# A minibinder on the surface of a Bet v I family protein

The surface this binder covers is mostly helical, with loops along its edge. It offers a small nonpolar patch, a tyrosine, and a run of charged side chains, many of them acidic. It belongs to our target, a Bet v I/Major latex protein domain-containing protein from Dinophyceae. Every structure and binding outcome here is computed rather than measured.

Here is the target: MAPNAGYVLESAVIPADLNAVWNLIKPMTFKFSKSISQAKREEGEEVGSLGQFTVAYADNTVQTLRITEISERLPTKRSIGMEFVSSDPAVTYSSRMDQIIISSVTHGNSPGVFIEYSSDFSSDVSNAVLEDNKYKKREFFDDLMAFCGSAEPSAKKQKA

And here is the starting minibinder, 64 residues long: GYAERDKLLNGRQTLPELRRALREAEADQRAAARDRSGVTEREAAQIQVAIIALRRMIRYREKQ

Structure prediction before any mutation:
């Protein structure tokens, strides 16, 4: 049984400040990800604008997505919405909408960012696709956490 | 086959079960390559997606 038929939501807390995490996500290059070999905007498009970008994964899959919304209006929250356009090799579902939302975590001893990464698929999606998507998001978070830990001054994390 | 295998991908499989499913999906892929008239483009895509998903699940579990 698929209790979340067509919907995947994964979340994590990243030990970094909001702007640091946002500056890693907003360009859509995903330099922190070991699963992504290259991601780039269509030629001539600026960071922060709506439009298309491509993602080439380490497994040689290439997907085109369209950024459909970007929100930076609140001091404590950022979001980006995306629509699946195409894939090589072809996917087995009709549509997918993605969203990444990050928000400041205000309680605790150090800055944190709550990140939510969701995908909403058409009803023809398979369990294999849903599970792949779930683990792809988990890898994304693991890589982001690792990158933020290695990029921060060690004095902040190790000199308590 | 692949349809029955997909229904079992529910996040509760053990690592040996995932590995067995991967071997079966890879066998299906080899069989489809030998007899293209017996497999639709959609079925071939379903086999490929299952292999990708199983490899990712196994890789992630092996890191735990």
């Amino acid at each position: 049984m698929a209790p979340n038929a067509g919907y995947v939501l994964e979340s994590a807390v990243i030990p970094a400040d909001l702007n640091a995490v946002w500056n890693l996500i907003k360009p859509m290059t995903f330099k922190f990800s070991k699963s992504i070999s290259q991601a780039k905007r269509e030629e001539g498009e600026e960071v922060g604008s709506l439009g298309q970008f491509t993602v080439a994964y380490a497994d040689n899959t290439v997907q085109t997505l369209r950024i459909t919304e970007i929100s930076e209006r609140l001091p404590t929250k950022r979001s980006i919405g995306m629509e699946f356009v195409s894939s090589d090799p072809a996917v087995t579902y009709s549509s997918r909408m993605d969203q990444i939302i990050i928000s400041s975590v205000t309680h605790g001893n150090s800055p944190g960012v709550f990140i939510e990464y969701s995908s909403d698929f058409s009803s023809d999606v398979s369990n294999a696709v849903l599970e792949d998507n779930k683990y792809k998001k988990r890898e994304f978070f693991d890589d982001l956490m690792a990158f933020c830990g290695s990029a921060e001054p060690s004095a902040k994390k190790q000199k308590a | 086959g692949y349809a029955e295998r997909d229904k079992l991908l529910n996040g509760r499989q053990t690592l040996p079960e995932l590995r067995r499913a991967l071997r079966e999906a890879e066998a299906d892929q080899r069989a489809a390559a030998r007899d293209r008239s017996g497999v639709t483009e959609r079925e071939a895509a379903q086999i490929q997606v299952a292999i990708i998903a199983l490899r990712r699940m196994i890789r992630y579990r092996e890191k735990q």

On the binder's first helix, Asp6 and Leu9 meet the target around Ser126, Asn127 and Ala128. Its third helix runs from Arg42, beside target Thr92, to Tyr60, beside target Asp142. Each mutant makes one replacement in the best binder so far, which we call the incumbent, and is judged against it.

## 1. D6E

We begin with D6E, which ranks worse than the start. Binder Asp6 rests against target Ser126 and Asn127 and hydrogen-bonds to the backbone of Asn127 and Ala128. Glutamate keeps the charge but reaches one carbon farther. The mutant cannot be placed reliably on the target, so we cannot say what becomes of those bonds.

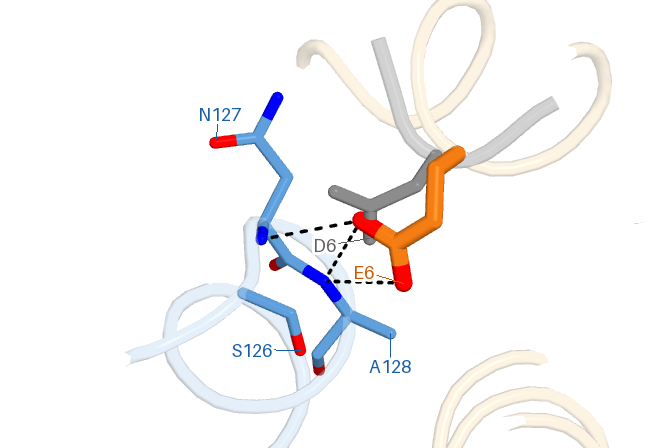
D6E beside target Ser126, Asn127 and Ala128, with the old side chain in gray, the new one in orange and target residues in blue. In every panel, a dashed line is a polar contact in that particular model; some don't hold up in repeat predictions, and the text doesn't count them.

## 2. Q48L

Q48L, on the third helix, gives a poorer predicted binder. Binder Gln48 only grazes target Pro89, and leucine trades its polar amide for a hydrocarbon branch. No dependable arrangement of the complex emerges, and so faint an original contact does not explain why.

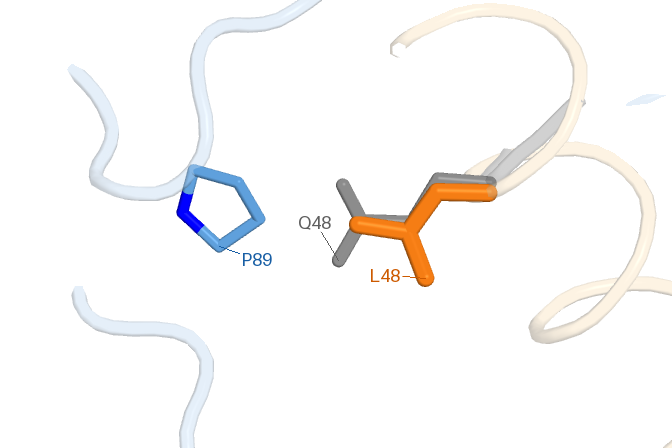
Q48L near target Pro89, with the mutant laid onto the incumbent's pose.

## 3. L9W

With L9W, on the first helix, the design ranks worse. Binder Leu9 lies against target Ala128. A bulky tryptophan may be hard to fit so near the target helix, but this is an inference, since the mutant's position is uncertain. The start remains the incumbent.

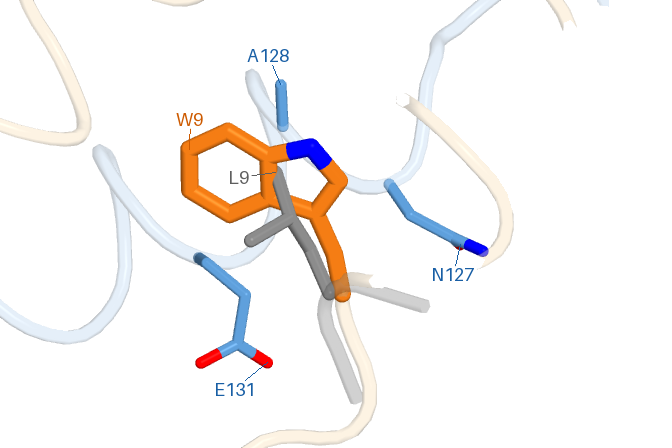
L9W with target Asn127, Ala128 and Glu131.

## 4. V49E

V49E ranks far better and becomes the incumbent. On the binder's third helix, Val49 makes nonpolar contact with target Ala128 and Val129. Glutamate keeps the Val129 contact, leaves Ala128, and reaches target Thr92, hydrogen-bonding to it and to Ser126. The likely advantage is that its carbon stem can still lie against the valine while its carboxylate finds polar partners in the loops.

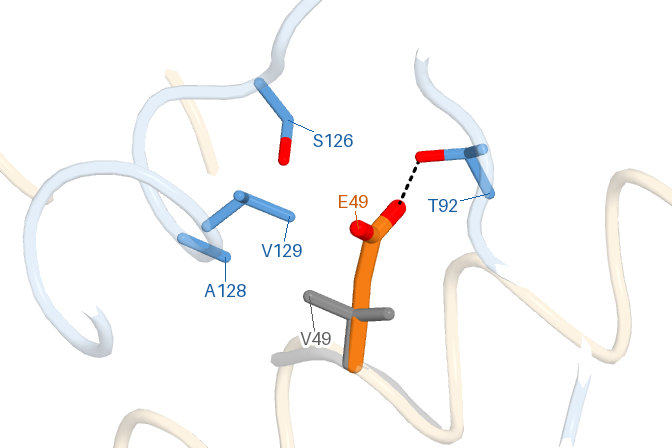
V49E among target Thr92, Ser126, Ala128 and Val129.

## 5. D6E

Now D6E is made with Glu49 present, and it ranks worse. Where aspartate bonds to the backbone of target Asn127 and Ala128, glutamate holds no lasting contact. Binder Leu9 also loses a backbone hydrogen bond that it makes to target Asn127 in the incumbent, and binder Met57 leaves target Glu131. The disturbance seems to spread beyond the replaced residue.

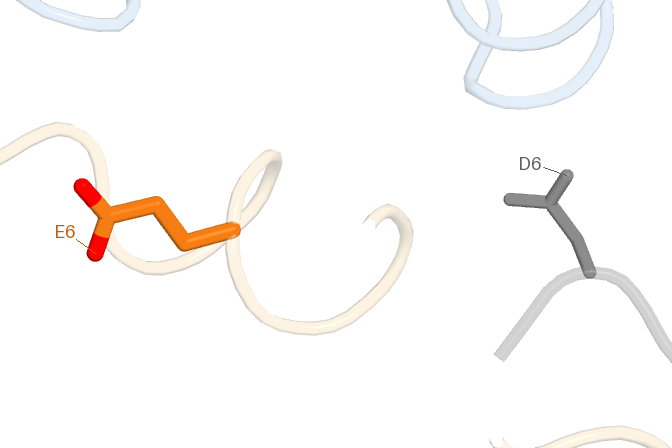
D6E with the old binder laid onto the new pose and no target residue near enough to draw.

## 6. A50L

A50L leaves the ranking about where it is, so we keep the incumbent. Binder Ala50, on the third helix, hardly reaches target Ala128, whereas leucine settles against it. Meanwhile, the hydrogen bonds from binder Leu9 to target Asn127 and from binder Glu49 to target Ser126 disappear. The gain and the losses may roughly cancel.

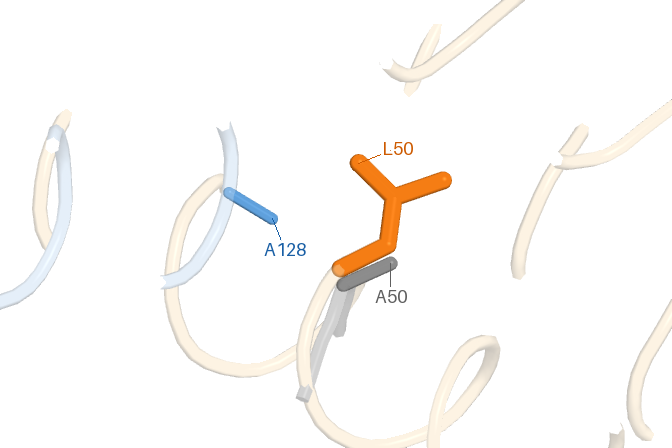
A50L next to target Ala128.

## 7. D6L

The D6L mutant is a poorer predicted binder. Leucine branches much as aspartate does, but its side chain cannot accept hydrogen bonds. The contacts with target Ser126, Asn127 and Ala128 fall away, as does binder Leu9's backbone bond to Asn127. Shape alone is apparently insufficient here.

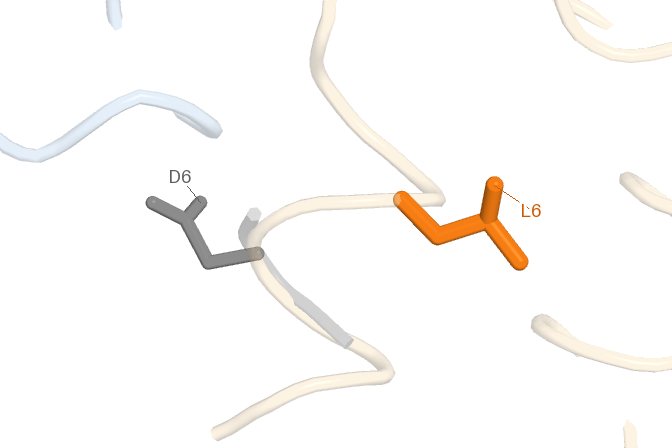
D6L with the old binder superimposed on the new pose and no target residue within drawing range.

## 8. G11R

G11R, in the loop after the first helix, ranks worse. Binder Gly11 just brushes target Glu131. Arginine could in principle pair with that acid, yet it finds no stable partner, and binder Leu9 loses its backbone bond to target Asn127. Perhaps the loop depends on glycine's backbone freedom to position the neighboring helix.

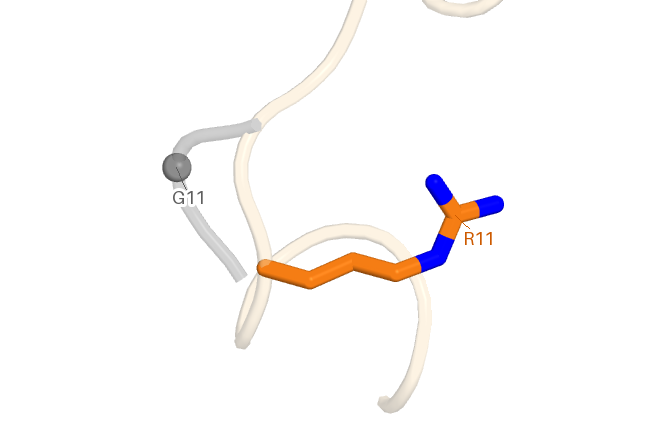
G11R with the old binder laid onto the new pose and no target residue close enough to show.

## 9. A50Q

A50Q is a better predicted binder, and we carry it forward with V49E. Glutamine turns alanine's marginal touch on target Ala128 into real packing, although binder Glu49 gives up its bond to target Ser126. Leucine reaches Ala128 too, without benefit, so that contact is not the whole explanation. A polar tip may suit these surroundings better.

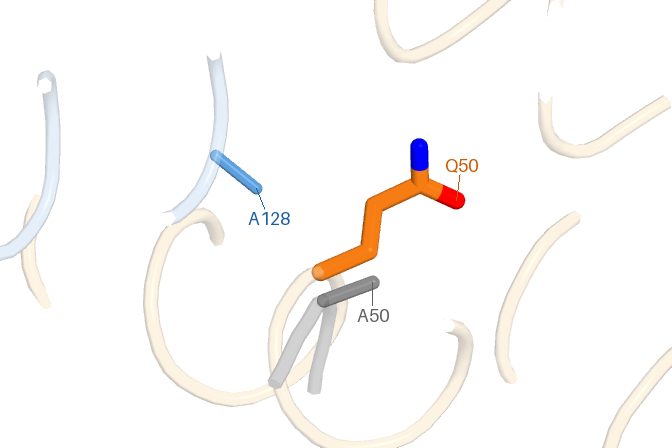
A50Q next to target Ala128.

## 10. D6T

With D6T, the design ranks far worse. Threonine only skims target Asn127, and aspartate's hydrogen bonds to the target backbone are gone. A short, neutral, branched side chain seems a poor stand-in for the carboxylate. Binder Glu49 regains its bond to target Ser126, which does not rescue the mutant.

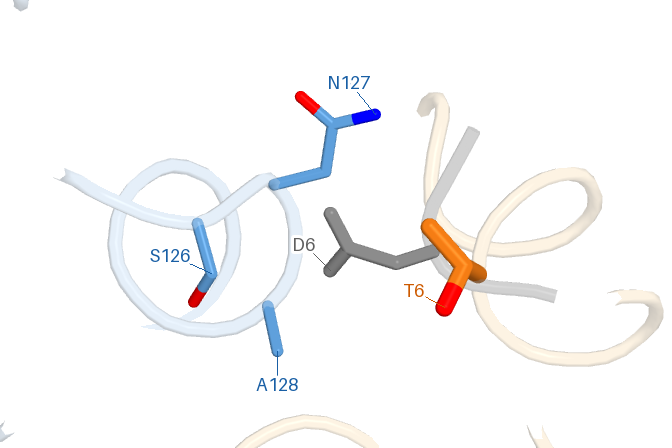
D6T beside target Ser126, Asn127 and Ala128.

## 11. L9I

L9I ranks about level with the incumbent and is not kept. Binder Leu9 contacts target Ala128, while isoleucine touches Asn127 and Glu131 as well. The two side chains have the same size and similar hydrophobicity, which may be why either serves. Notice that wider contact need not improve a design.

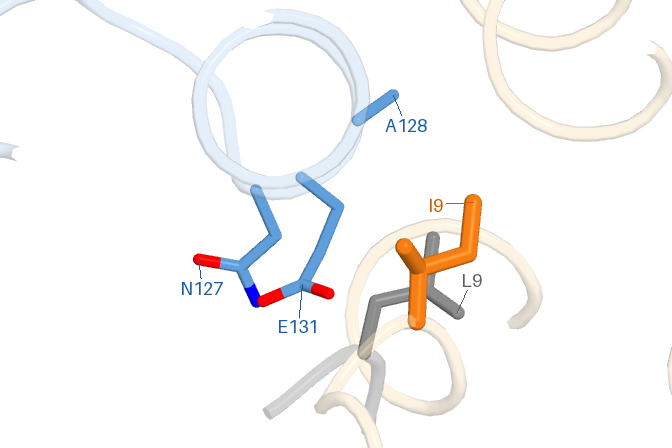
L9I with target Asn127, Ala128 and Glu131.

## 12. Y60Q

Y60Q, near the end of the third helix, makes a far poorer predicted binder. Binder Tyr60 lies against target Tyr135, Arg138, Glu139 and Asp142, and hydrogen-bonds to Asp142. With glutamine there is no trustworthy placement of the binder. An amide can hydrogen-bond too, so the missing ingredient is plausibly the ring's broad surface and reach.

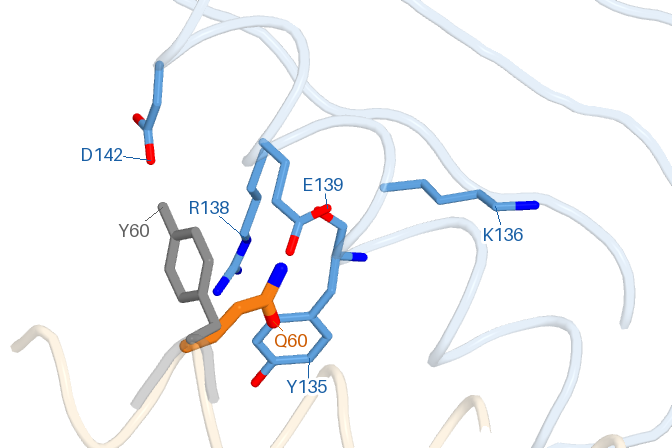
Y60Q laid onto the incumbent's pose, with target Tyr135, Lys136, Arg138, Glu139 and Asp142.

## 13. M57F

M57F ranks far worse. Binder Met57, on the third helix, fits against target Glu131 and Tyr135. Phenylalanine keeps those partners and adds Ala128 and Asp132, but its neighbors pay: binder Gln50, Arg56 and Tyr60 lose their packing against target Ala128, Glu139 and Arg138, respectively. A rigid ring may push the helix out of position where flexible methionine adapts.

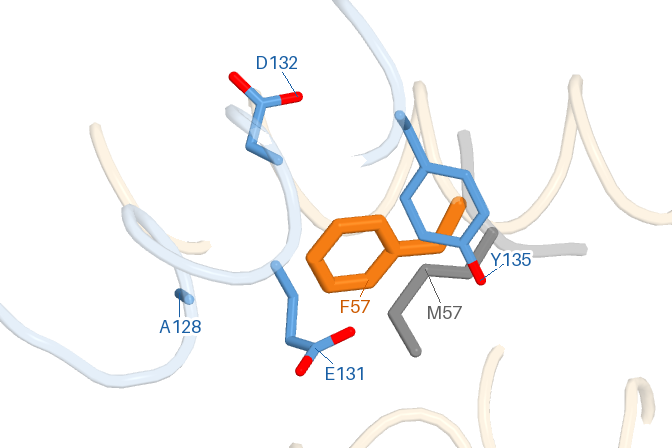
M57F among target Ala128, Glu131, Asp132 and Tyr135.

## 14. D6S

The replacement D6S yields a poorer predicted binder. Binder Ser6 still bonds to target Asn127 through its own backbone, but aspartate's bonds to the backbone of Asn127 and Ala128 are lost. The small hydroxyl probably cannot do the carboxylate's job. Binder Glu49 recovers its bond to target Ser126, again without making up the difference.

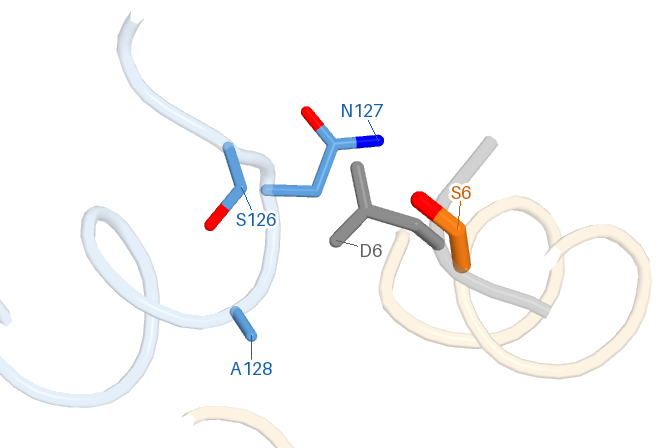
D6S beside target Ser126, Asn127 and Ala128.

## 15. N10Y

N10Y, at the end of the first helix, ranks far worse. Binder Asn10 has only a glancing contact with target Glu131, and the tyrosine mutant has no well-defined position on the target. The ring might crowd the interface or disturb the helix end, but the contacts do not settle the matter.

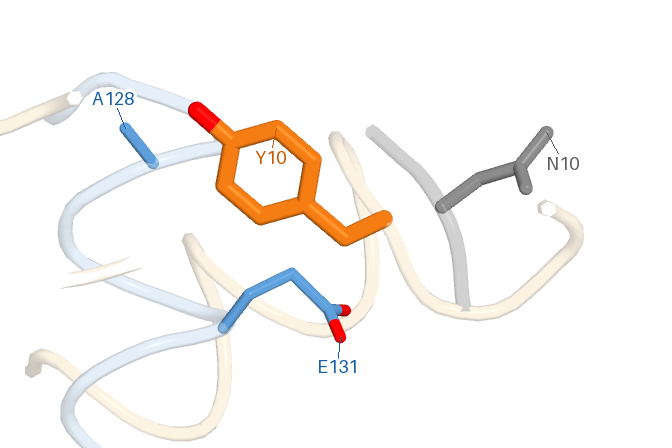
N10Y laid onto the incumbent's pose, near target Ala128 and Glu131.

## 16. R56Q

R56Q is a far poorer predicted binder. Arg56, on the binder's third helix, lies along target Tyr135 and Lys136 and forms salt bridges with Asp132 and Glu139. Glutamine is shorter and neutral, and the complex becomes uncertain. Pairing with those acids appears to outweigh any repulsion between the arginine and Lys136.

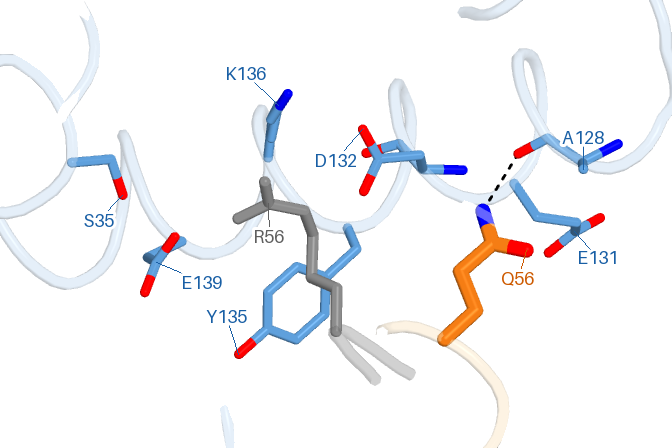
R56Q with target residues including Asp132, Tyr135, Lys136 and Glu139.

## 17. D6E

D6E, now alongside both Glu49 and Gln50, ranks better and becomes the incumbent. Glutamate gives up aspartate's packing against target Ser126 but preserves the hydrogen bonds to Asn127 and Ala128. Binder Leu9 gains contact with target Glu131, and binder Asn10 with target Asn127.

This sequence differs from mutant 5 only at position 50, so the effect of D6E depends on that residue. Gln50 may seat the binder in a way that accommodates the longer acid.

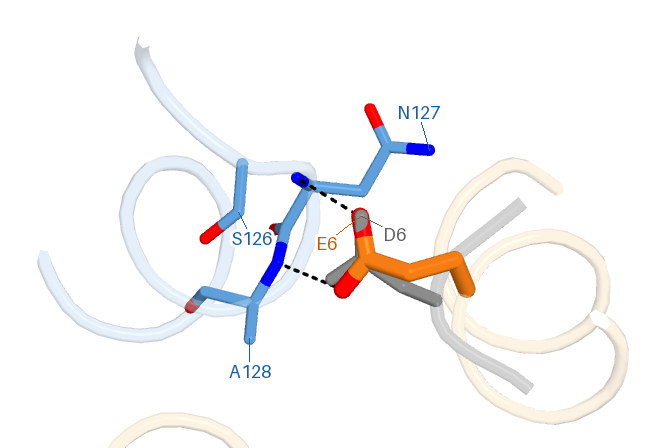
D6E beside target Ser126, Asn127 and Ala128.

## 18. Q50M

With Q50M, the design ranks far worse. Methionine touches target Ala128 just as glutamine does, yet binder Leu9 parts from target Glu131, and binder Asn10 from target Asn127. The side chains are similar in length, which suggests that glutamine's amide helps to position the first helix, though no target contact shows how.

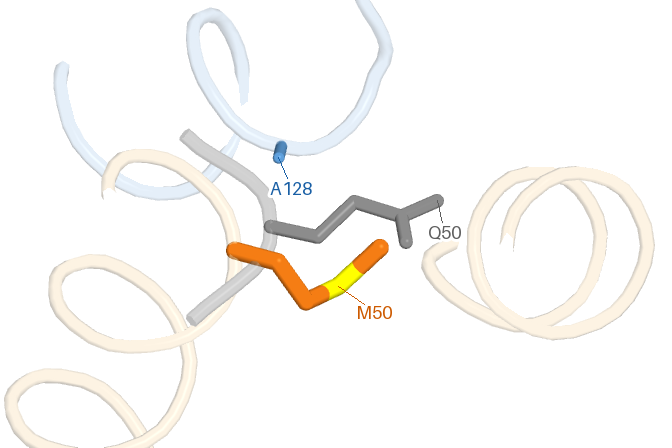
Q50M next to target Ala128.

## 19. L9V

L9V gives a far poorer predicted binder. In this incumbent, Leu9 spans target Asn127, Ala128 and Glu131, while valine retains only Glu131. Binder Asn10 and Met57 lose target Asn127 and Glu131, respectively, although binder Glu49 regains its bond to target Ser126. Valine is probably too short to fill this space.

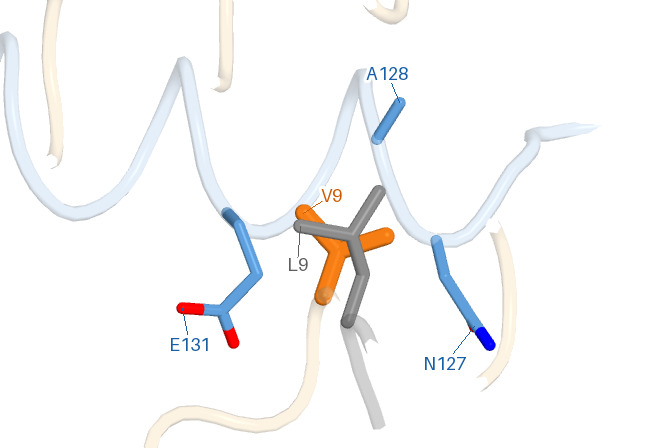
L9V with target Asn127, Ala128 and Glu131.

## What this target wants

The best design is mutant 17, which carries D6E, V49E and A50Q. It ranks far better than the start, and its interface is predicted with confidence.

Here is its sequence: GYAEREKLLNGRQTLPELRRALREAEADQRAAARDRSGVTEREAAQIQEQIIALRRMIRYREKQ

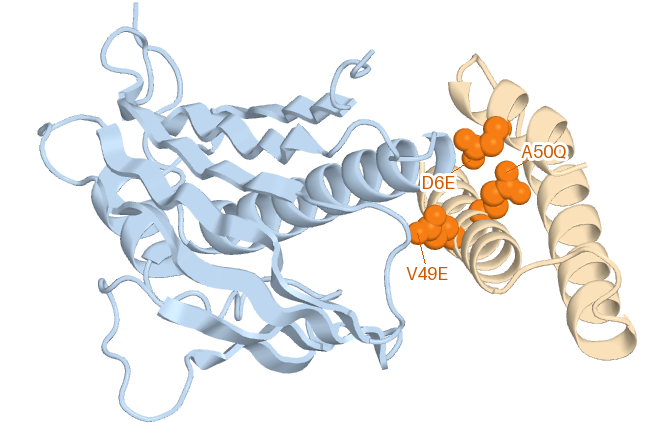
The whole final complex, with the target in pale blue, the binder in pale orange and the side chains from D6E, V49E and A50Q as orange spheres.

On the binder's third helix, the predictions favor glutamate at 49, reaching target Thr92 and Val129. Its bond to Ser126 appears dispensable. They favor glutamine at 50 against target Ala128, and flexible methionine at 57 against Glu131 and Tyr135. Position 56 calls for arginine, which in the final model pairs with target Asp59, Asp132 and Glu139, and position 60 for tyrosine, lying against target Tyr135 and bonding to Asp142. Binder Arg42, Gln46, Ala53 and Arg59 also make contact, but no mutant tests them.

On the first helix, the predictions favor an acid at 6, facing the backbone of target Asn127 and Ala128, where the start of a helix typically leaves amide groups free to bond. Glutamate is preferred only in the design with both Glu49 and Gln50, and aspartate in the others tested. Position 9 suits a medium-sized hydrophobic residue, leucine or, in the one setting tried, isoleucine.

The predictions argue against neutral residues at 6, tryptophan or valine at 9, tyrosine at 10 and arginine at 11. On the third helix, they disfavor leucine at 48, methionine at 50, phenylalanine at 57, and trading either the charge at 56 or the ring at 60 for glutamine.